A binder for this EAL domain-containing protein from Enterobacteriaceae faces a mixed chemical problem. The largely helical site sets exposed nonpolar side chains among charged ones, most of them acidic. The binder must cover the former without cutting the latter off from water or a partner.

Target sequence: MPYLAERITTPHGQLLGVKIYPRKTLVLNSLEKKRTYLFDLMNAIGNKADFFKKRDLFCLVSITDEEIAMLLTFDLVLQATLARLPFVKLQINQTFETAIQDLAKSKNGIWLSHVGNENAPFTQYCEAIVLDETFTNNELNKNTFPYLIQNLKRYCEKVIIKTDNNINRRALEEAGIWACCGLYAPIPFSKVHQLM

Starting minibinder, 79 residues: MSPLARHARGKFERIAAFFRRDIRRRNARSGALGRKMRAYRRQYRYLKRRLNRLIARGATQDEVFELLLEQYKAHRKIR

Folding the sequences together gives this model.
């Protein structure tokens, strides 16, 4: 299956890692398809493990399906596979509560999404907070944005934004944003080792 | 006890413990707390018996996982 890599950088453009995702939207309507997808994804990441490990870069995987999140907490072969890839970070919807508690015990860091809700009880387990594109687009140009970011950093020091526009990088740095996704066009994941 | 059985029982009890605490917390000042805790305890006993039966007959990892998904959804519905 073809995957894409999207760069995640500091506001200044320093490469921190990539987000991997399928080139085509998948229809995963069975447990077997979900498991097959996860193994195929881990294999693709594993084929590039030297790139990530030697350069100390992360590979971000977004878990948007609660059954997939629970499968990761139960399937022993998937857990063993994931444990061999400690540079893989798991972006998880903060509402997947029992999955977050179990995955927090793994070597793979948890990055929480959907934190804009009033209830964020699992921020103590997370390595980073991911602000989605809609939230960022609504808040970025407001005078309150730096205060919002500083408040989020009370829960977790690393805050990542997703954006689709060329934004003022100095403003991101001044607000305390750790990383940005969406500043660069995606490339085939098979070519990820060519990134500078 | 097999490694799958030990793993499955541990996962079952962690899910159950999370929701027991969550139901109590969400309903601490509610007249519904007693009713919801009784419903939770009935579900817990029923689902645990089913897990024990699956383990005893050598059920597959997938069969156990499907029960754990059912457990999760059942407990969440009560809270």
């Amino acid at each position: 299956m073809p995957y894409l890599a999207e760069r995640i950088t500091t506001p200044h453009g320093q490469l921190l890692g990539v987000k991997i995702y399928p080139r085509k939207t998948l229809v995963l309507n069975s447990l077997e398809k979900k498991r097959t997808y996860l193994f195929d994804l881990m294999n693709a990441i594993g084929n590039k493990a030297d790139f990530f490990k030697k350069r100390d870069l992360f590979c971000l995987v977004s878990i948007t399906d609660e059954e997939i999140a629970m499968l990761l907490t139960f399937d022993l072969v998937l857990q063993a596979t994931l444990a061999r890839l400690p540079f893989v970070k798991l972006q998880i919807n903060q509402t997947f509560e029992t999955a977050i508690q179990d995955l927090a015990k793994s070597k793979n860091g948890i990055w929480l999404s959907h934190v804009g809700n009033e209830n964020a009880p699992f921020t103590q387990y997370c390595e980073a907070i991911v602000l989605d594109e809609t939230f960022t687009n609504n808040e970025l140009n407001k005078n309150t944005f730096p205060y919002l970011i500083q408040n989020l950093k009370r829960y977790c020091e690393k805050v990542i934004i997703k954006t689709d526009n060329n934004i003022n990088r100095r403003a991101l740095e001044e607000a305390g944003i750790w990383a940005c996704c969406g500043l660069y066009a995606p490339i085939p994941f098979s070519k990820v080792h060519q990134l500078m | 006890m097999s490694p799958l059985a030990r793993h499955a029982r541990g996962k079952f009890e962690r899910i159950a413990a999370f929701f027991r605490r969550d139901i109590r917390r969400r309903n601490a000042r509610s007249g519904a707390l007693g009713r919801k805790m009784r419903a939770y305890r009935r579900q817990y006993r029923y689902l645990k018996r089913r897990l024990n039966r699956l383990i005893a007959r050598g059920a597959t990892q997938d069969e156990v996982f499907e029960l754990l998904l059912e457990q999760y959804k059942a407990h969440r519905k009560i809270r």

The structures and binding effects described here are all computed, and none has been measured.

The binder meets the target with helices 1 and 3. These lie across target L31, M70, L71 and F74, while charged side chains reach target R35, E66, E67, E97 and D102. Each candidate is made from the running best, initially the starting design.

## Candidate 1: I15D and F18N

On binder helix 1, I15 grazes target M70, while F18 rests against target E97, T98 and F122. Replacing them with aspartate and asparagine reduces predicted binding.

D15 meets target T98 but lies near the like charge of D102, and N18 only brushes target Q101. Charge repulsion and lost aromatic packing are both plausible causes.

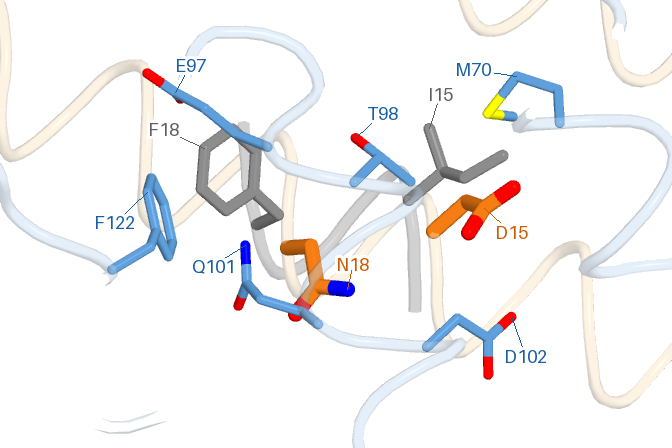
Binder F18N and I15D (old side chains gray, new ones orange) are shown with target M70, E97, T98, Q101, D102 and F122 (blue). Each close-up shows one of several predicted models, with close polar atoms joined by dashes; some don't hold up in repeat predictions, and the text doesn't count them.

## Candidate 2: K11G and R76S

Binder K11, on helix 1, hydrogen-bonds to target T73, lies against F74 and forms a salt bridge with D102. Binder R76, on helix 3, pairs with target E66. With glycine and serine in their places, computed binding goes down sharply.

No reliable bound arrangement emerges. Removing two positive partners for an acidic surface probably matters, though their shares cannot be separated.

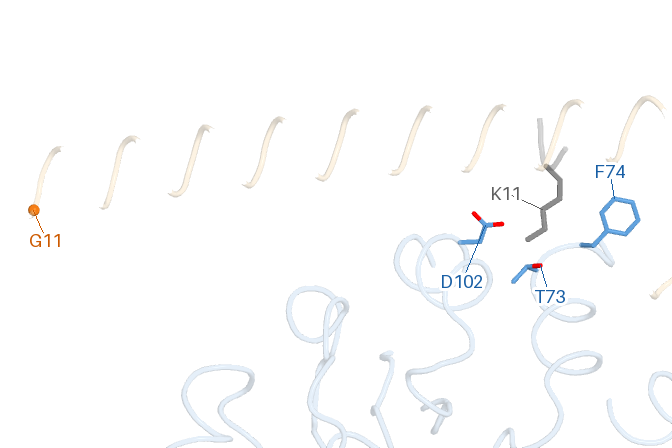
Binder K11G is overlaid on the earlier design's pose beside target T73, F74 and D102.

## Candidate 3: L68F

Binder L68, in the middle of helix 3, contacts target F74. Phenylalanine here is predicted to be severely damaging.

F68 still meets target F74, and binder K11 gains packing with target T73, but binder K73 loses its salt bridge to target E67. The larger, rigid ring may disturb how the helices sit.

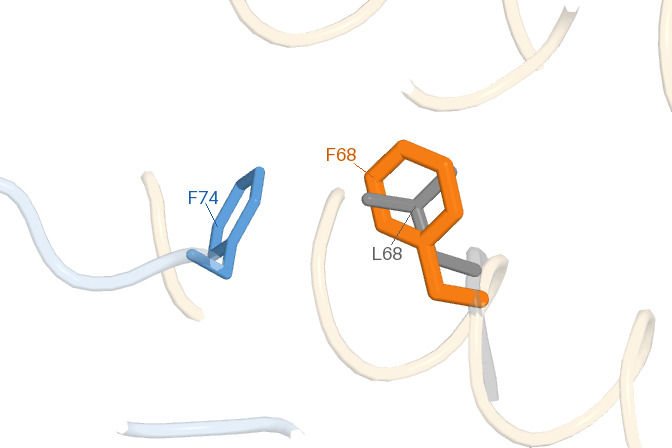
Binder L68F is shown with target F74.

## Candidate 4: A8K

Lysine replaces binder A8, a helix 1 residue in light contact with target F74. The candidate scores far below the running best.

Its placement on the target is uncertain, so new contacts cannot be assigned. A likely explanation is that a long, charged side chain cannot fit where a methyl group sat beside the ring.

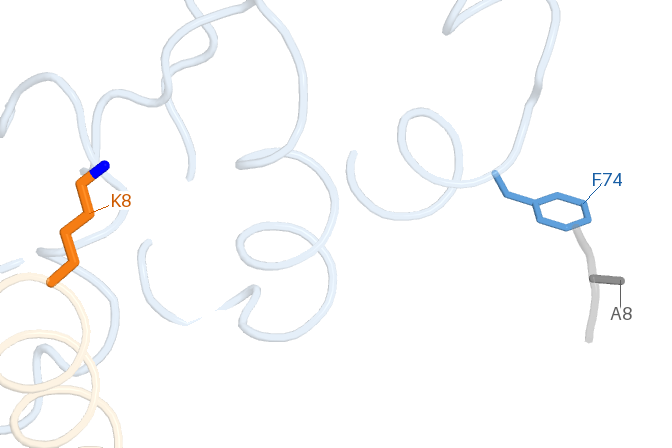
Binder A8K is superimposed on the earlier design's pose near target F74.

## Candidate 5: A8G and V64F

Binder A8 brushes target F74 from helix 1, and binder V64 presses against it from helix 3. Shrinking the first to glycine and enlarging the second to phenylalanine gives a candidate that comes out behind in the prediction.

Both positions keep similar contact with target F74, so these contacts do not explain the decline. One possibility is that glycine makes helix 1 less stable.

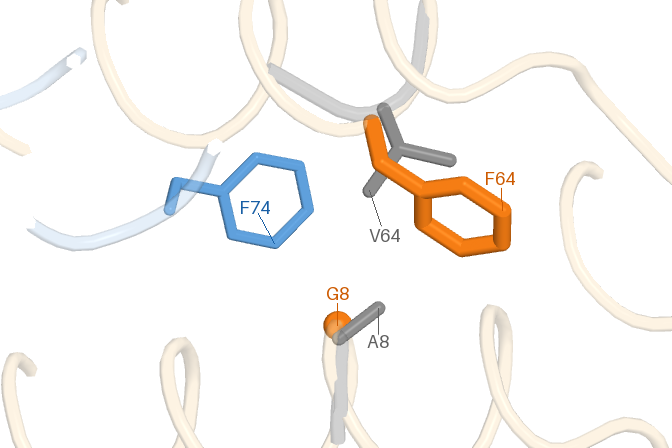
Binder V64F and A8G appear with target F74.

## Candidate 6: R14Q

On helix 1, binder R14 forms a salt bridge with target D102 but also approaches the positive target K105. With glutamine here, predicted binding is essentially unchanged, and the running best keeps arginine.

Q14 makes only glancing contact with either residue. Losing an attraction and a repulsion together may leave little net effect.

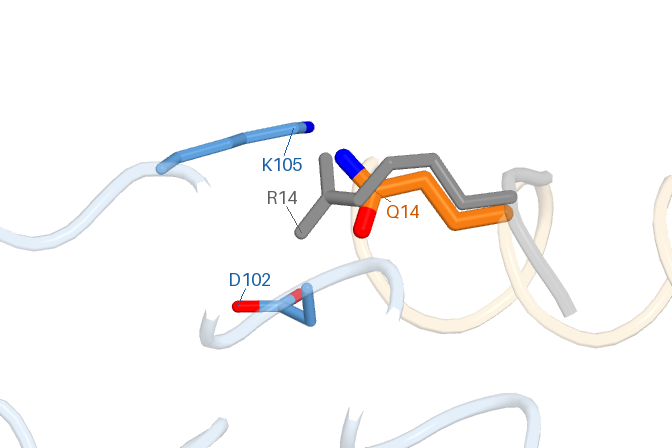
Binder R14Q is drawn with target D102 and K105.

## Candidate 7: F65G

From helix 3, binder F65 spans target L31, M70, L71 and F74. When glycine replaces it, computed binding goes down steeply.

G65 scarcely reaches target L31 and F74, and binder D62 also loses its packing with target L31. The likely cost is an uncovered nonpolar patch, perhaps compounded by a more flexible helix.

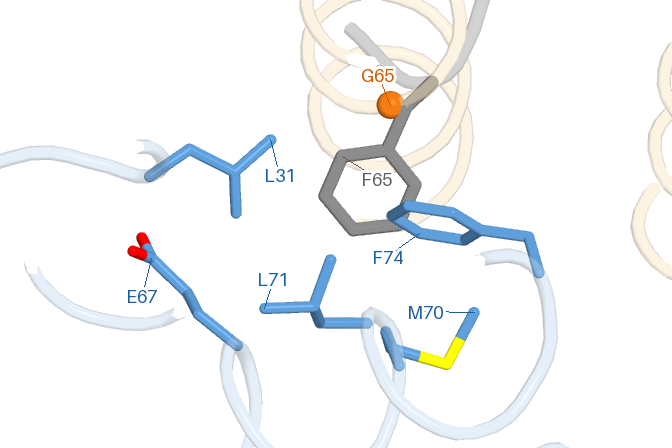
Binder F65G is shown among target L31, E67, M70, L71 and F74.

## Candidate 8: I15Y and V64I

Tyrosine replaces binder I15, which grazes target M70, and isoleucine replaces binder V64, which contacts target F74. The pair is predicted to be damaging.

Y15 lies against target M70 and T98 and hydrogen-bonds to T73, while I64 still meets target F74. However, binder K11 shifts its hydrogen bond to the backbone of target T73, and binder Y72 loses target T98. The added contacts may come at the expense of existing ones.

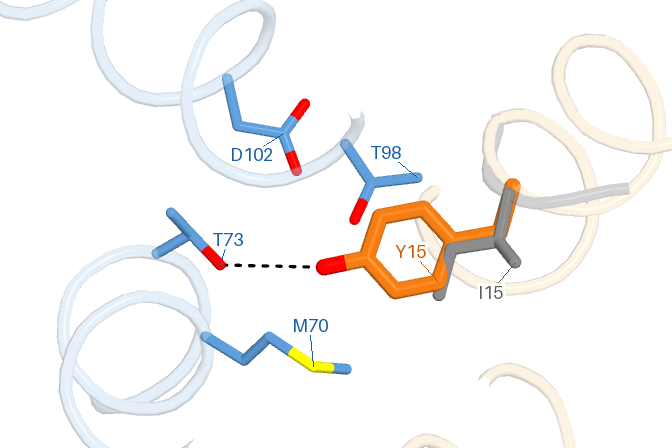
Binder I15Y appears with target M70, T73, T98 and D102.

## Candidate 9: V64F

Binder V64, against target F74, now becomes phenylalanine with no accompanying change. Predicted binding is improved, and V64F is carried forward in the running best.

F64 contacts the same target residue, so the gain may reflect a better fit between two aromatic rings. Candidate 5 differs from this design only by A8G, which identifies glycine as the liability in that pair.

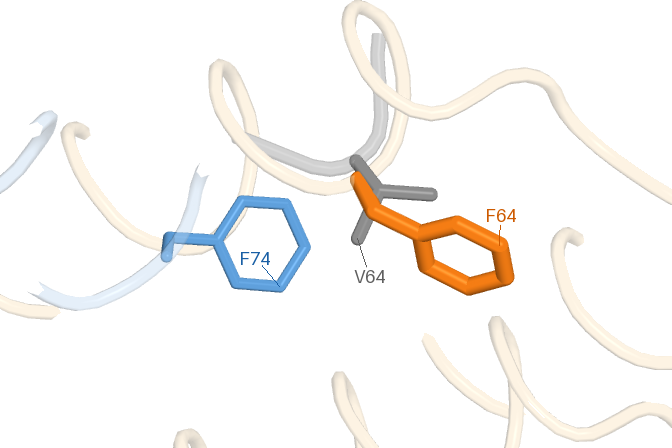
Binder V64F is drawn beside target F74.

## Candidate 10: R21N

Binder R21, farther along helix 1, just reaches target Q101. Asparagine is predicted to be tolerated, with no clear gain, and is not retained.

N21 has no persistent target contact, suggesting that the original fringe contact contributes little.

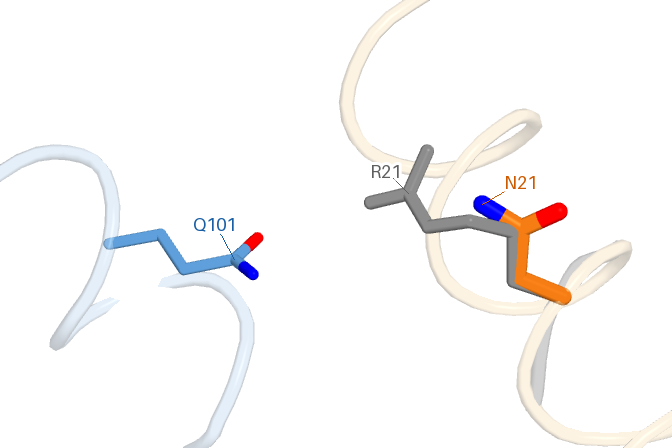
Binder R21N is shown with target Q101.

## Candidate 11: A8I and F65M

In the running best, binder A8 sits against target F74, and binder F65 covers target L31, M70, L71 and F74. With isoleucine and methionine at these positions, the candidate comes out far behind in the prediction.

There is no dependable model of the complex. Crowding at position 8 would agree with the A8K result, but methionine may also contribute.

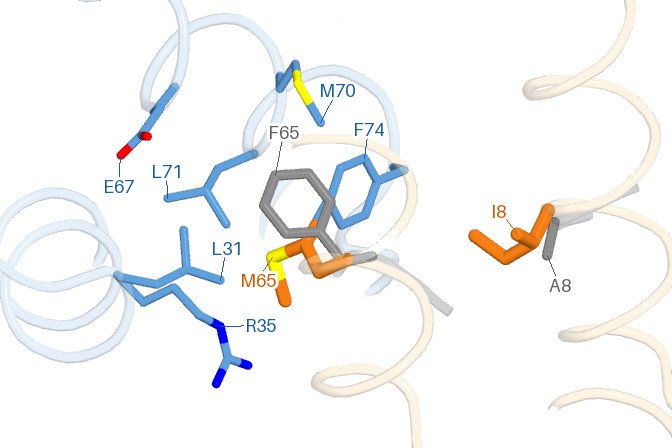
Binder F65M and A8I appear with target L31, R35, E67, M70, L71 and F74.

## Candidate 12: F18Y and Y72D

Binder F18 contacts target E97, T98 and F122. Binder Y72, on helix 3, lies against target E66, M70 and T98 and hydrogen-bonds to that glutamate. Replacing them with tyrosine and aspartate, respectively, greatly reduces predicted binding.

The binder cannot be placed with confidence. Aspartate near target E66 plausibly causes repulsion, although the extra hydroxyl at position 18 is not tested separately.

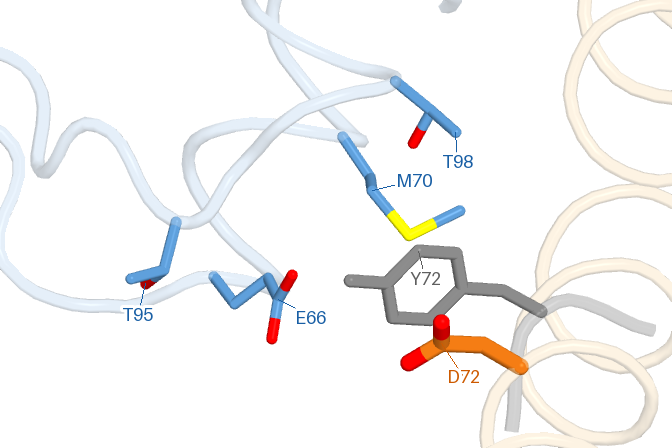
Binder Y72D is overlaid on the earlier design's pose with target E66, M70, T95 and T98.

## Candidate 13: L68Y

Tyrosine takes the place of binder L68, next to target F74. Computed binding goes down markedly.

Y68 contacts target M70 and F74 and hydrogen-bonds to T73, but binder H7 and A8 both lose their packing with target F74. Together with L68F, this suggests that an aromatic ring here is too bulky for the neighbouring residues to settle well.

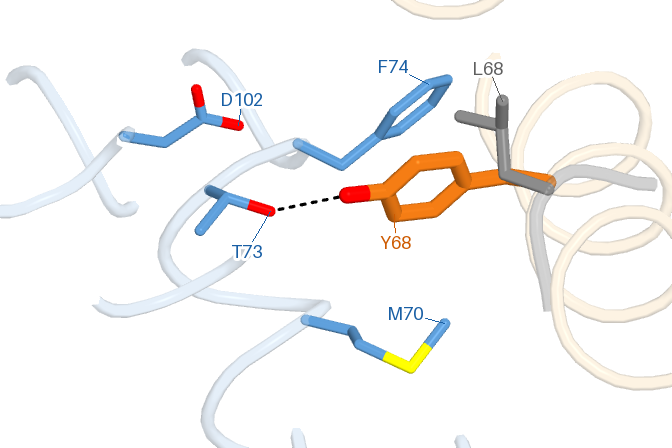
Binder L68Y is drawn with target M70, T73, F74 and D102.

## Candidate 14: F65H and Y72K

Histidine replaces binder F65 over target L31, M70, L71 and F74, and lysine replaces binder Y72 beside target E66, M70 and T98. This combination scores far below the running best.

H65 keeps three of those partners but loses target F74. K72 forms salt bridges with target E66 and E97 and a hydrogen bond to the F96 backbone. These bonds may not repay the cost of stripping water from polar groups next to a nonpolar patch, but neither replacement can be blamed alone.

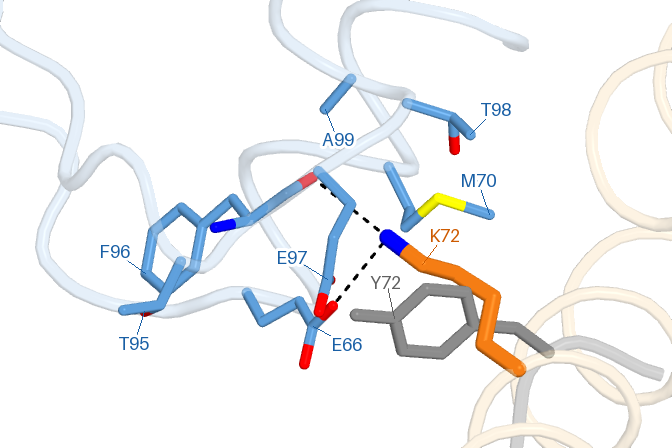
Binder Y72K appears among target E66, M70, T95, F96, E97, T98 and A99.

## Candidate 15: L69R

On helix 3, binder L69 rests against target E67 and M70. Changing it to arginine is predicted to be strongly damaging.

R69 gains a salt bridge to target E67 but gives up M70. Binder K73 and R79 lose their bridges to target E67 and E97, and binder Y72 loses its hydrogen bond to target E66. Arginine seems to take over a neighbour's partner while sacrificing nonpolar packing.

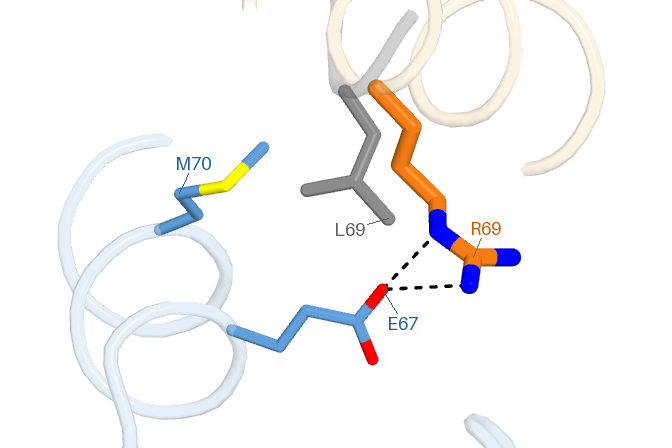
Binder L69R is shown with target E67 and M70.

## Candidate 16: D62Y and R79N

Binder D62, early in helix 3, pairs with target R35, and the binder's terminal R79 pairs with target E97. With tyrosine and asparagine in their places, predicted binding is much reduced.

Y62 meets target L31, while N79 has no lasting contact. The two lost salt bridges may have helped hold opposite ends of helix 3 in position.

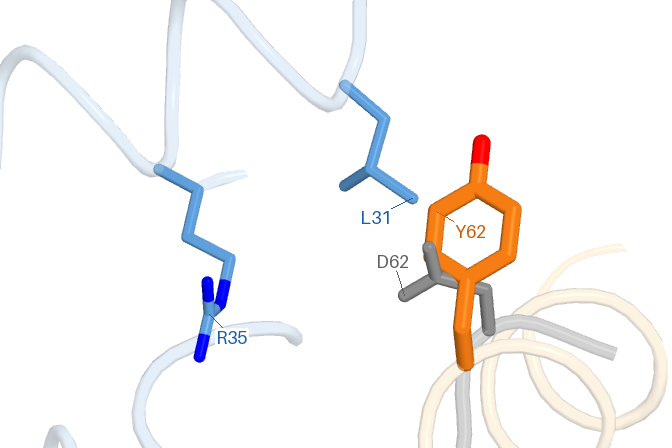
Binder D62Y is drawn with target L31 and R35.

## Candidate 17: R29H and A39E

Neither binder R29, in a loop, nor binder A39, on helix 2, touches the target consistently. With histidine and glutamate there, the candidate scores about level with the running best and is not carried forward.

The new side chains also stay off the target, which probably explains the tolerance.

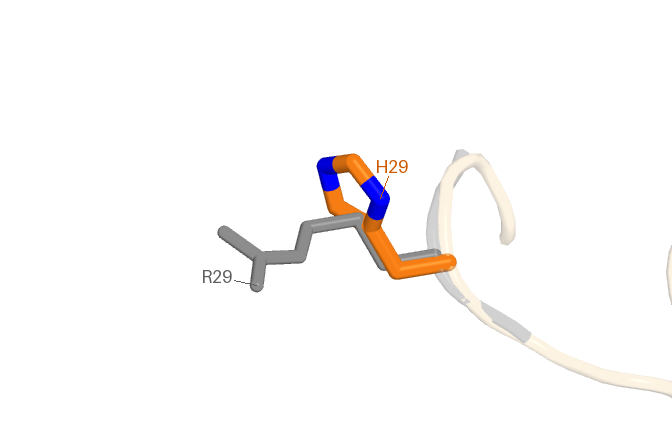
Binder R29H is shown with no target residue close enough to draw.

## Candidate 18: F65I and Y72I

Isoleucine replaces both binder F65, which covers target L31, M70, L71 and F74, and binder Y72, which contacts target E66, M70 and T98. The pair is predicted to be advantageous and joins the running best.

I65 retains target L31, M70 and F74. I72 only skims the tyrosine's former partners and cannot make its hydrogen bond. Elsewhere, binder L4 gains packing with target F74, and binder K11 with target M70 and T73, although binder H7 loses target L76 and binder K73 its bridge to target E67. Smaller nonpolar side chains may let helix 1 settle closer, but the credit belongs to the pair.

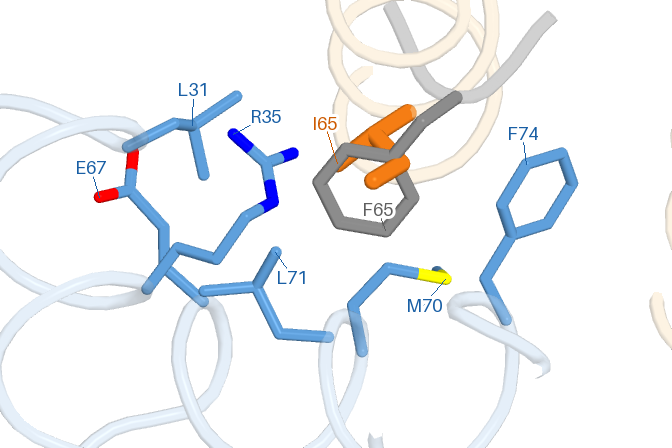
Binder F65I appears with target L31, R35, E67, M70, L71 and F74.

## What the predictions favor

The best design overall carries V64F, F65I and Y72I, and its predicted binding is greatly improved over the start.

Final sequence: MSPLARHARGKFERIAAFFRRDIRRRNARSGALGRKMRAYRRQYRYLKRRLNRLIARGATQDEFIELLLEQIKAHRKIR

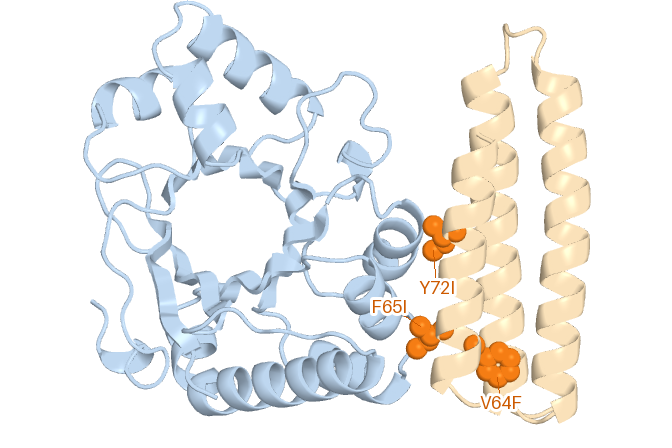
The whole final complex shows the target in pale blue, the binder in pale orange and the side chains that differ from the start as orange spheres.

The predictions favor a closely fitted nonpolar centre around target M70 and F74. Binder L4, H7, A8, K11, Q61, I65 and L68 surround target F74, while binder I15, F18 and F19 cover target T98. Alanine suits binder position 8, and leucine suits 68 and 69. Position 65 calls for a substantial nonpolar side chain, with isoleucine favored when paired with isoleucine at 72. Phenylalanine at 64 is predicted to help when introduced, although it is not among the final design's steady contacts.

Around this centre, the modelled interface relies on complementary charge: binder K11 with target D102, binder D62 with target R35, binder R76 with target E66 and E97, and binder R79 with target E97. The evidence for these comes from paired replacements, so their individual weights are uncertain. Binder positions 14, 21, 29 and 39 tolerate the changes tried.

The predictions disfavor glycine at binder position 8 or 65, bulk at 8, aromatic rings at 68 and arginine at 69. Combinations that put charge at 15 or 72 also fare poorly. An added hydrogen bond or salt bridge is not expected to help here if it displaces the packing around target M70 and F74.